The target is a molybdopterin-binding protein from Coriobacteriia, and the sequence used here may be a single domain of it. The binding site consists of several β-strands and the loops beside them, and it is engaged by a 64-residue minibinder. All structures and binding effects described here are computed rather than measured.

Target sequence: MIPPVQGAAGQVLHLKGTAYDFGHRIAAIQFSLDEGEHWTTRPTEGTSDYQNVVWTLDFTPPRAGTYRMHVRSVNERGEASPQPALVEFDIR

Starting binder: GSSLEGYEPISIDGNPDDPDTVVIIFRDRDGEEKTEIYPKSSIKKLRKKFRKYAHRVRIEVDPQ

Backbone model:
């Protein structure tokens, strides 16, 4: 479990990570701030099969509070990683 | 052969020196890593063996 990320309202927070699918190309990273109700898509251009994809995401929280972000990977067949990753933010 | 007890896959890449193989990195709970090379023909077995770890997203938080 990742400890909560500390930050301030209006601060740009830089996230990074990896994604892979055995034998499939990663086509996008998706994230949600509402427990998976809505997902924002970040395409991963130029990826290939058998690639450990490095991804980045910038997040600027608009106000103080606790934020929970789920992140998932989507392969070229539209299949999402079965267990989204979770990161929490404690924003002052 | 090496033992993979207590290890989970954390990445897969094609092998630049051999297009018929892949390189998989495994990590244990203590952060020790092992690198293994597998033929692409074995990927179906590897997906079955590792099931929910076969398609994975991981977040890495920079402590800075």
């Amino acid at each position: 479990m990742i400890p909560p990320v500390q930050g301030a309202a209006g601060q740009v927070l830089h996230l990074k990570g990896t994604a892979y699918d055995f034998g499939h190309r990663i086509a996008a990273i998706q994230f949600s701030l509402d427990e998976g109700e809505h997902w924002t898509t970040r395409p991963t251009e130029g990826t290939s099969d058998y690639q450990n994809v490095v991804w980045t995401l910038d997040f600027t929280p608009p106000r103080a509070g606790t934020y929970r972000m789920h992140v998932r990977s989507v392969n070229e067949r539209g299949e999402a990683s079965p267990q989204p990753a979770l990161v929490e933010f404690d924003i002052r | 052969g090496s033992s993979l007890e207590g290890y989970e896959p954390i990445s897969i890449d094609g092998n630049p020196d051999d297009p018929d193989t892949v390189v998989i990195i495994f990590r244990d709970r203590d952060g020790e890593e092992k690198t293994e090379i597998y033929p692409k023909s074995s990927i179906k077995k590897l997906r079955k063996k590792f099931r929910k770890y076969a398609h994975r997203v991981r977040i890495e938080v920079d402590p800075q």

In the starting model, the binder's fourth strand and its flanking residues pair with the target's backbone between Lys16 and Phe22. The binder's first strand hydrogen-bonds to the target loop carrying Tyr50 and Asn52, and its helix lies against target Phe22 and Tyr50. Each mutant is built on, and compared with, the best design so far, called the incumbent.

Given the swap of tyrosine 53 to phenylalanine, the mutant is expected to fall short of the incumbent in binding. Binder Tyr53, in the loop after the helix, hydrogen-bonds through its backbone to target Tyr20, whereas Phe53 rests on target Phe22. Binder Pro9 also loses both of those target residues, and binder Ser11 leaves target Asn52. Removing the hydroxyl appears to unsettle more than the loop itself.

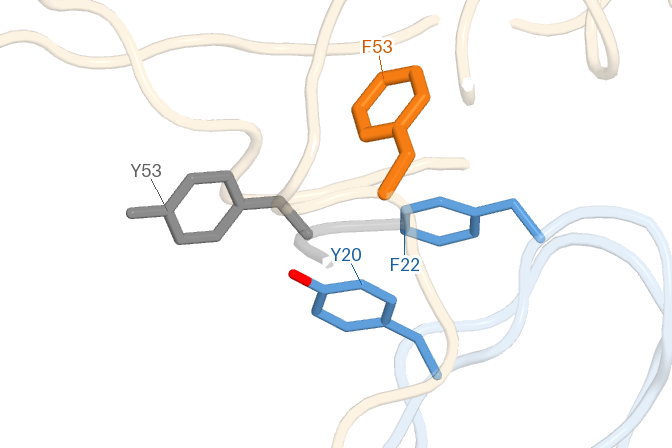
Tyrosine 53 (gray) to phenylalanine (orange) near target Tyr20 and Phe22 (blue), with the old binder laid onto the new pose. Dashes in these pictures mark polar contacts in a single prediction; the text follows the consensus of the predictions, so the two can differ.

Swapping valine 61 to proline yields a binder predicted to grip the target about as firmly as the incumbent. Both residues, in the tail beyond the fourth strand, lie against target Ile2. The proline ring seems to offer a comparable nonpolar surface, and the incumbent stays.

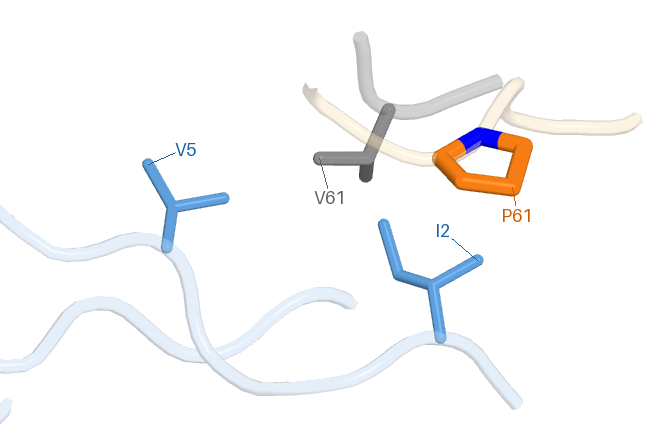
Valine 61 to proline, with target Ile2 and Val5.

Changing isoleucine 10 to tyrosine likely leaves the binder on par with the incumbent. Either side chain at this first-strand position only grazes target Tyr20, so the aromatic ring adds no real interface. Binder Asp13 stops packing against target Asn52 at no evident cost. The swap is not kept.

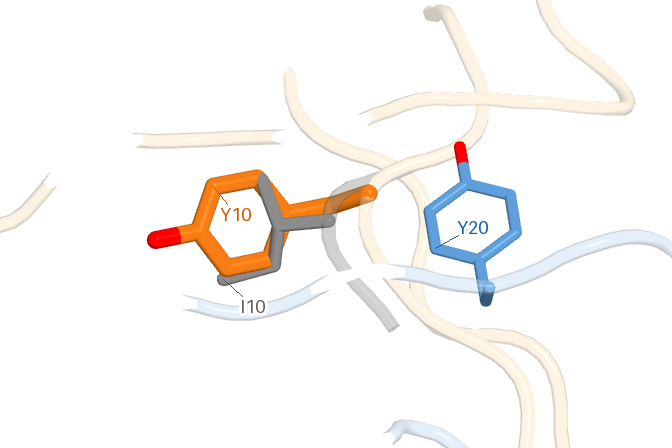
Isoleucine 10 to tyrosine, with target Tyr20.

If arginine 58 is changed to asparagine, the incumbent is predicted to remain the better binder. This fourth-strand residue keeps its backbone pairing with target Thr18 and even adds a side-chain hydrogen bond to it, while binder Ser11 loses contact with target Asn52. Asparagine is generally a poor strand former, which may outweigh the new bond.

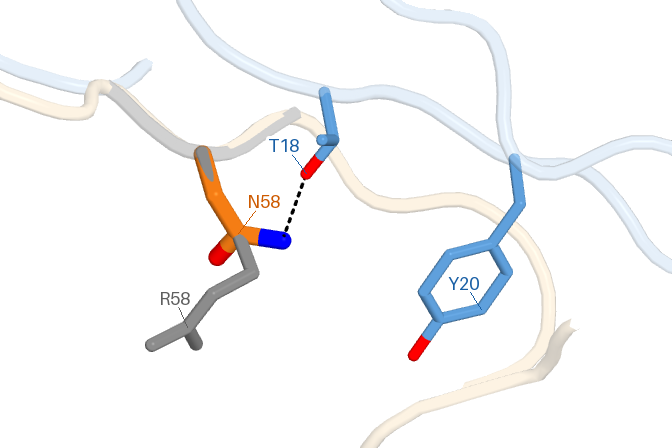
Arginine 58 to asparagine, with target Thr18 and Tyr20.

If the binder undergoes a swap of valine 57 to methionine, the complex is expected to form far less readily. Binder Val57 points from the fourth strand into a largely hydrophobic pocket made by target Ala19, Trp55, Val71 and Arg72. The mutant cannot be placed reliably on the target, so its contacts are unknown. A long, flexible side chain plausibly fits poorly where a compact, branched one sits.

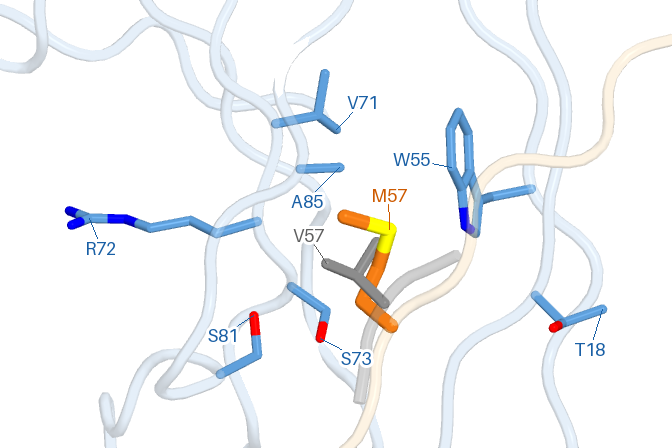
Valine 57 to methionine, with target residues including Trp55, Val71 and Arg72.

Swapping arginine 47 to valine is expected to weaken binding greatly. From the helix, binder Arg47 forms a salt bridge with target Asp21, hydrogen-bonds to the backbone of target Phe22 and lies against that residue. No trustworthy complex emerges for the mutant. Valine has neither the reach nor the charge for the polar interactions, and it also suits a helix less well, either of which could explain the loss.

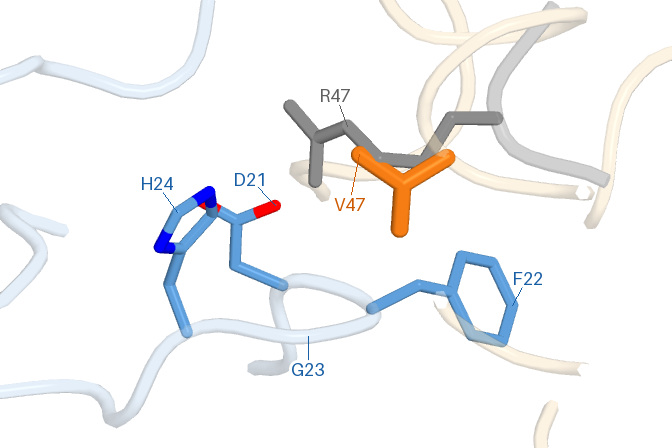
Arginine 47 to valine, with target Asp21, Phe22, Gly23 and His24.

With alanine 54 changed to phenylalanine, the mutant is expected to bind less well than the incumbent. Binder Ala54, in the loop before the fourth strand, nestles against target Phe22 and shares a backbone hydrogen bond with it. Phe54 merely brushes target Tyr20, Asp21 and Phe22. Binder Arg47 gains contact with target His24, but binder Pro9 and Ser11 lose their target contacts. The bulky ring probably keeps the two backbones apart.

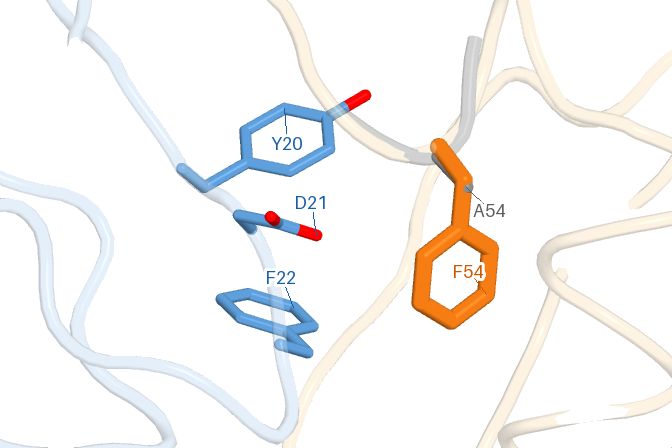
Alanine 54 to phenylalanine, with target Tyr20, Asp21 and Phe22.

Glutamate 60 to valine yields a binder computed to hold the target about as tightly as the incumbent. Just past the fourth strand, both residues pair with the backbone of target Lys16 and touch target Gly17. Valine adds some packing against Lys16, but the main chain seems to do the work here. Glutamate is retained.

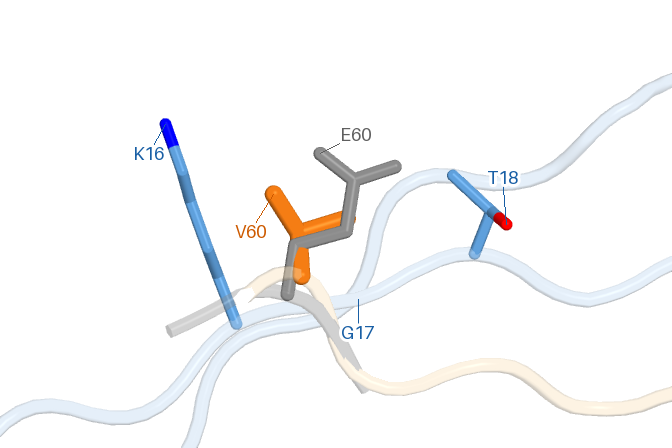
Glutamate 60 to valine, with target Lys16, Gly17 and Thr18.

Arginine 56 to serine gives what is likely an equivalent binder to the incumbent. Serine preserves both the fourth strand's backbone pairing with target Tyr20 and the packing against it, and binder Lys52 settles onto target Pro82. The long, charged side chain therefore looks dispensable, although the swap is not carried forward.

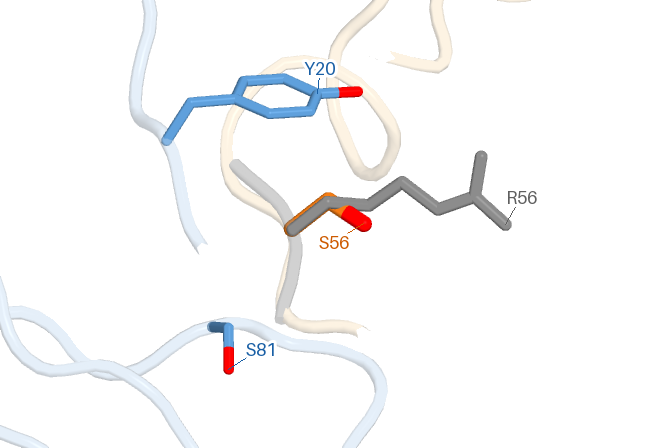
Arginine 56 to serine, with target Tyr20 and Ser81.

If phenylalanine 50 is changed to tyrosine, the incumbent is predicted to be outperformed. Neither residue at this position in the binder's helix makes a lasting contact with the target, and the rest of the interface is unchanged, so the contacts do not explain the gain. This mutant becomes the incumbent.

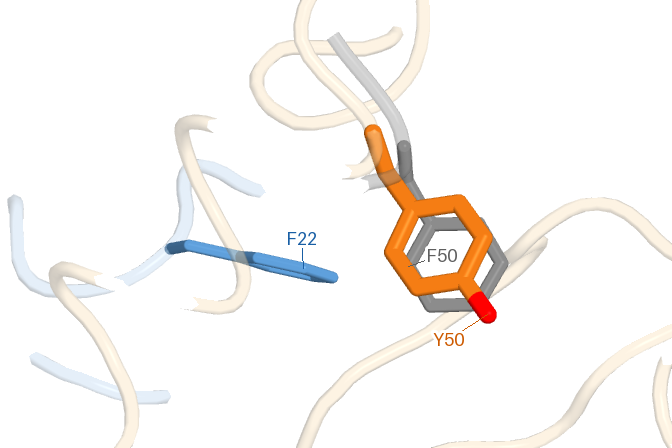
Binder phenylalanine 50 to tyrosine, with target Phe22.

If the binder takes a swap of valine 22 to phenylalanine, its complex is expected to form less readily. Both residues reach target Tyr50 from the second strand. Binder Ile43 now meets target Gly23, and the binder's own Tyr50 meets target Phe22, but binder Ser11 and Asp13 both let go of target Asn52, costing a hydrogen bond. The larger ring may push the first strand away from that target loop.

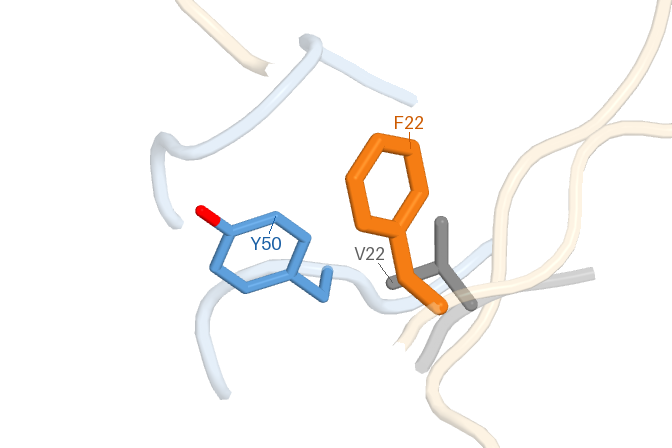
Binder valine 22 to phenylalanine, with target Tyr50.

Isoleucine 37 to threonine is expected to weaken binding. This third-strand position has no stable contact with the target before or after, and the interface change is that binder Ser11 parts from target Asn52. The effect is presumably indirect, perhaps because a smaller, more polar residue supports the binder's fold less well.

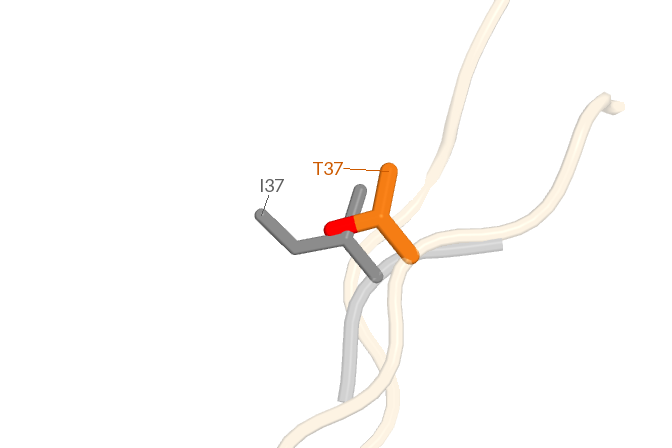
Isoleucine 37 to threonine, with no target residue near enough to be drawn.

Given the swap of tyrosine 53 to proline, the mutant is expected to fall far short of the incumbent. The backbone of binder Tyr53 hydrogen-bonds to target Tyr20, but with proline no dependable binding arrangement is found. Proline lacks an amide hydrogen and restricts the backbone. Together with the phenylalanine result, this suggests that the loop relies on both the tyrosine side chain and its main-chain geometry.

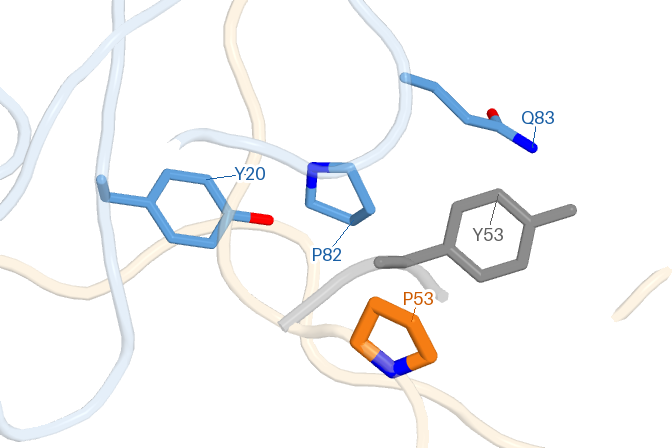
Tyrosine 53 to proline, with target Tyr20, Pro82 and Gln83.

Valine 57 to isoleucine yields a binder modelled to grip about as firmly as the incumbent. Isoleucine keeps valine's pocket contacts and extends to target Ile29 and Ser73, while binder His55 loses touch with target Asn75. Set against methionine, this suggests that the pocket accepts an extra carbon on a β-branched side chain without rewarding it. Valine stays.

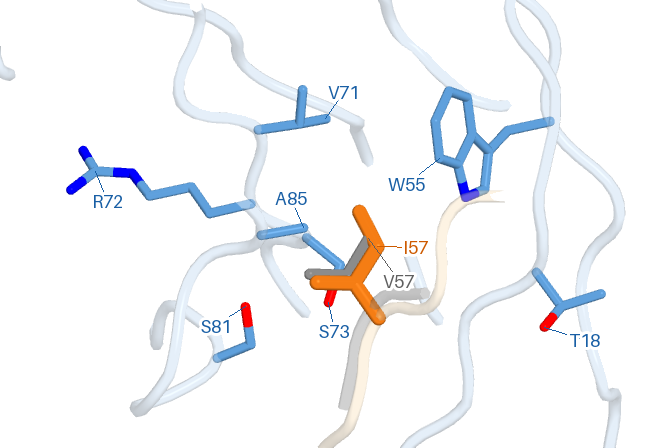
Valine 57 to isoleucine, with target residues including Trp55, Val71 and Ser73.

Lysine 52 to proline likely makes a better binder than the incumbent. Binder Lys52, in the loop after the helix, only skims target Pro82, whereas proline sits against both Pro82 and Gln83. Binder Arg47 gives up its hydrogen bond to the backbone of target Phe22 but gains a salt bridge with target Glu79 and contact with target His24. Binder His55 trades packing on target Ser73 for Pro82. Proline may stiffen the loop in a shape that suits this surface, and the swap is carried forward.

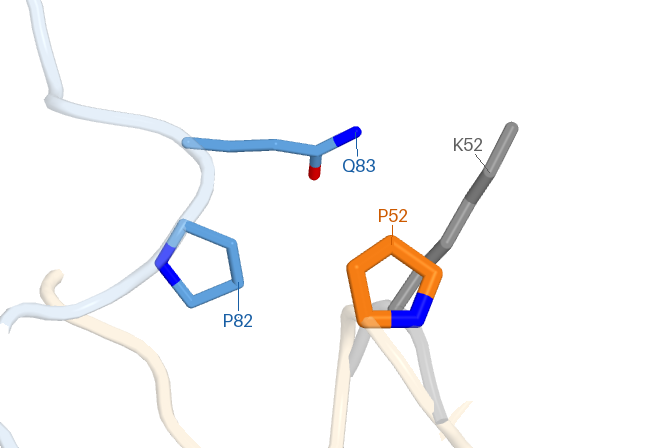
Lysine 52 to proline, with target Pro82 and Gln83.

If leucine 46 is changed to phenylalanine, the incumbent is predicted to be much the better binder. Binder Leu46 touches target Phe22 from the helix, while Phe46 holds no steady contact. Binder Arg47 regains its hydrogen bond to the backbone of target Phe22, but binder Ser11 leaves target Asn52, and binder Asp13 and Gly14 lose their hydrogen bonds to target Asn52 and Tyr50, respectively. The ring probably fails to fit leucine's space and displaces the first strand.

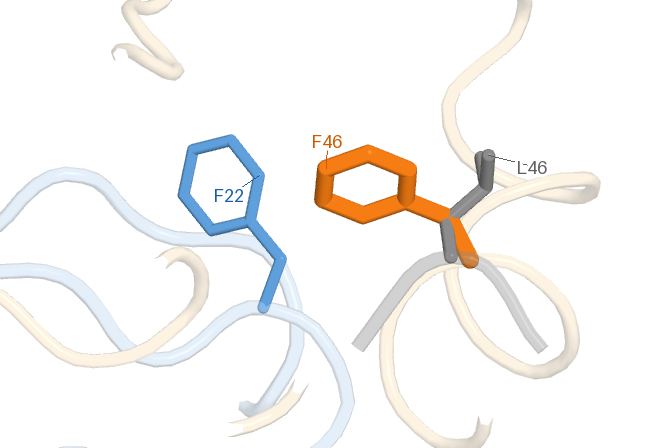
Leucine 46 to phenylalanine, with target Phe22.

If the present binder undergoes the swap of valine 61 to proline, its complex is expected to form more readily. In this incumbent, Val61 in the tail touches target Ile2 and Val5, while Pro61 makes no persistent contact, so the contacts do not account for the gain. The same swap is neutral in the starting design, so any benefit, perhaps from a stiffer tail, seems to depend on the rest of the sequence. The swap is kept.

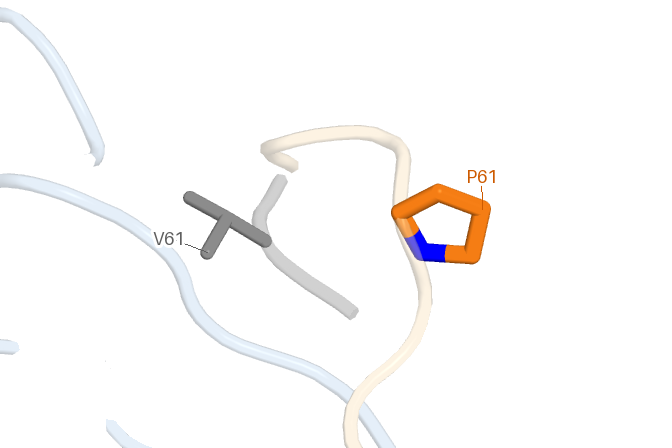
Valine 61 to proline, with the old binder laid onto the new pose and no target residue near enough to be drawn.

The best design overall combines phenylalanine 50 to tyrosine, lysine 52 to proline and valine 61 to proline. It is predicted to bind far better than the starting design, and its interface is modelled with confidence.

Final binder: GSSLEGYEPISIDGNPDDPDTVVIIFRDRDGEEKTEIYPKSSIKKLRKKYRPYAHRVRIEPDPQ

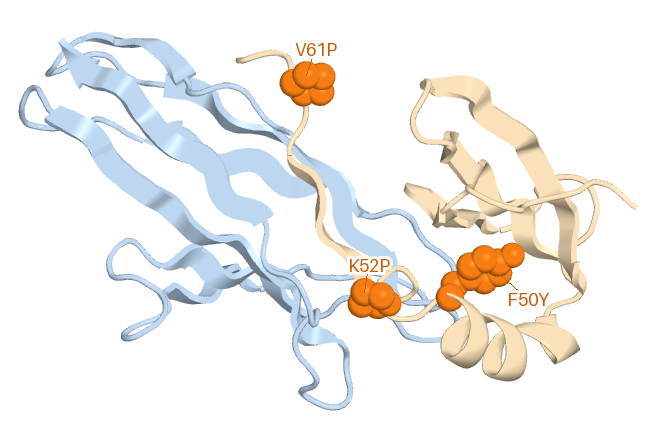
The whole final complex, with the target in pale blue, the binder in pale orange and the side chains that differ from the start as orange spheres.

Against this target, the predictions favor a binder that pairs a strand with the target's backbone from Lys16 to Phe22 and anchors it with well-fitted side chains. Binder position 57 calls for a β-branched valine or isoleucine rather than methionine. Beside it, binder His55 hydrogen-bonds to target Asp21 and Ser73, and binder Ile59 lies among hydrophobic residues, although neither is tested by a swap. Binder positions 56 and 60 seem to act mainly through the backbone and tolerate the replacements tried, while position 58 does better with arginine than asparagine.

Around target Phe22, the models favor a small alanine at binder position 54, leucine at 46, and arginine at 47, which can reach target Asp21 and Glu79. They also favor tyrosine at binder position 53, and proline at 52 against target Pro82 and Gln83. Binder Ile37, Tyr50 and, in the final background, Pro61 are preferred despite having no steady target contact. The swaps to avoid include phenylalanine at binder positions 22, 46, 53 and 54, proline at 53, and valine at 47. Several poorer mutants loosen the first strand's hold on target Asn52, so the predictions favor preserving that fit over adding contacts elsewhere.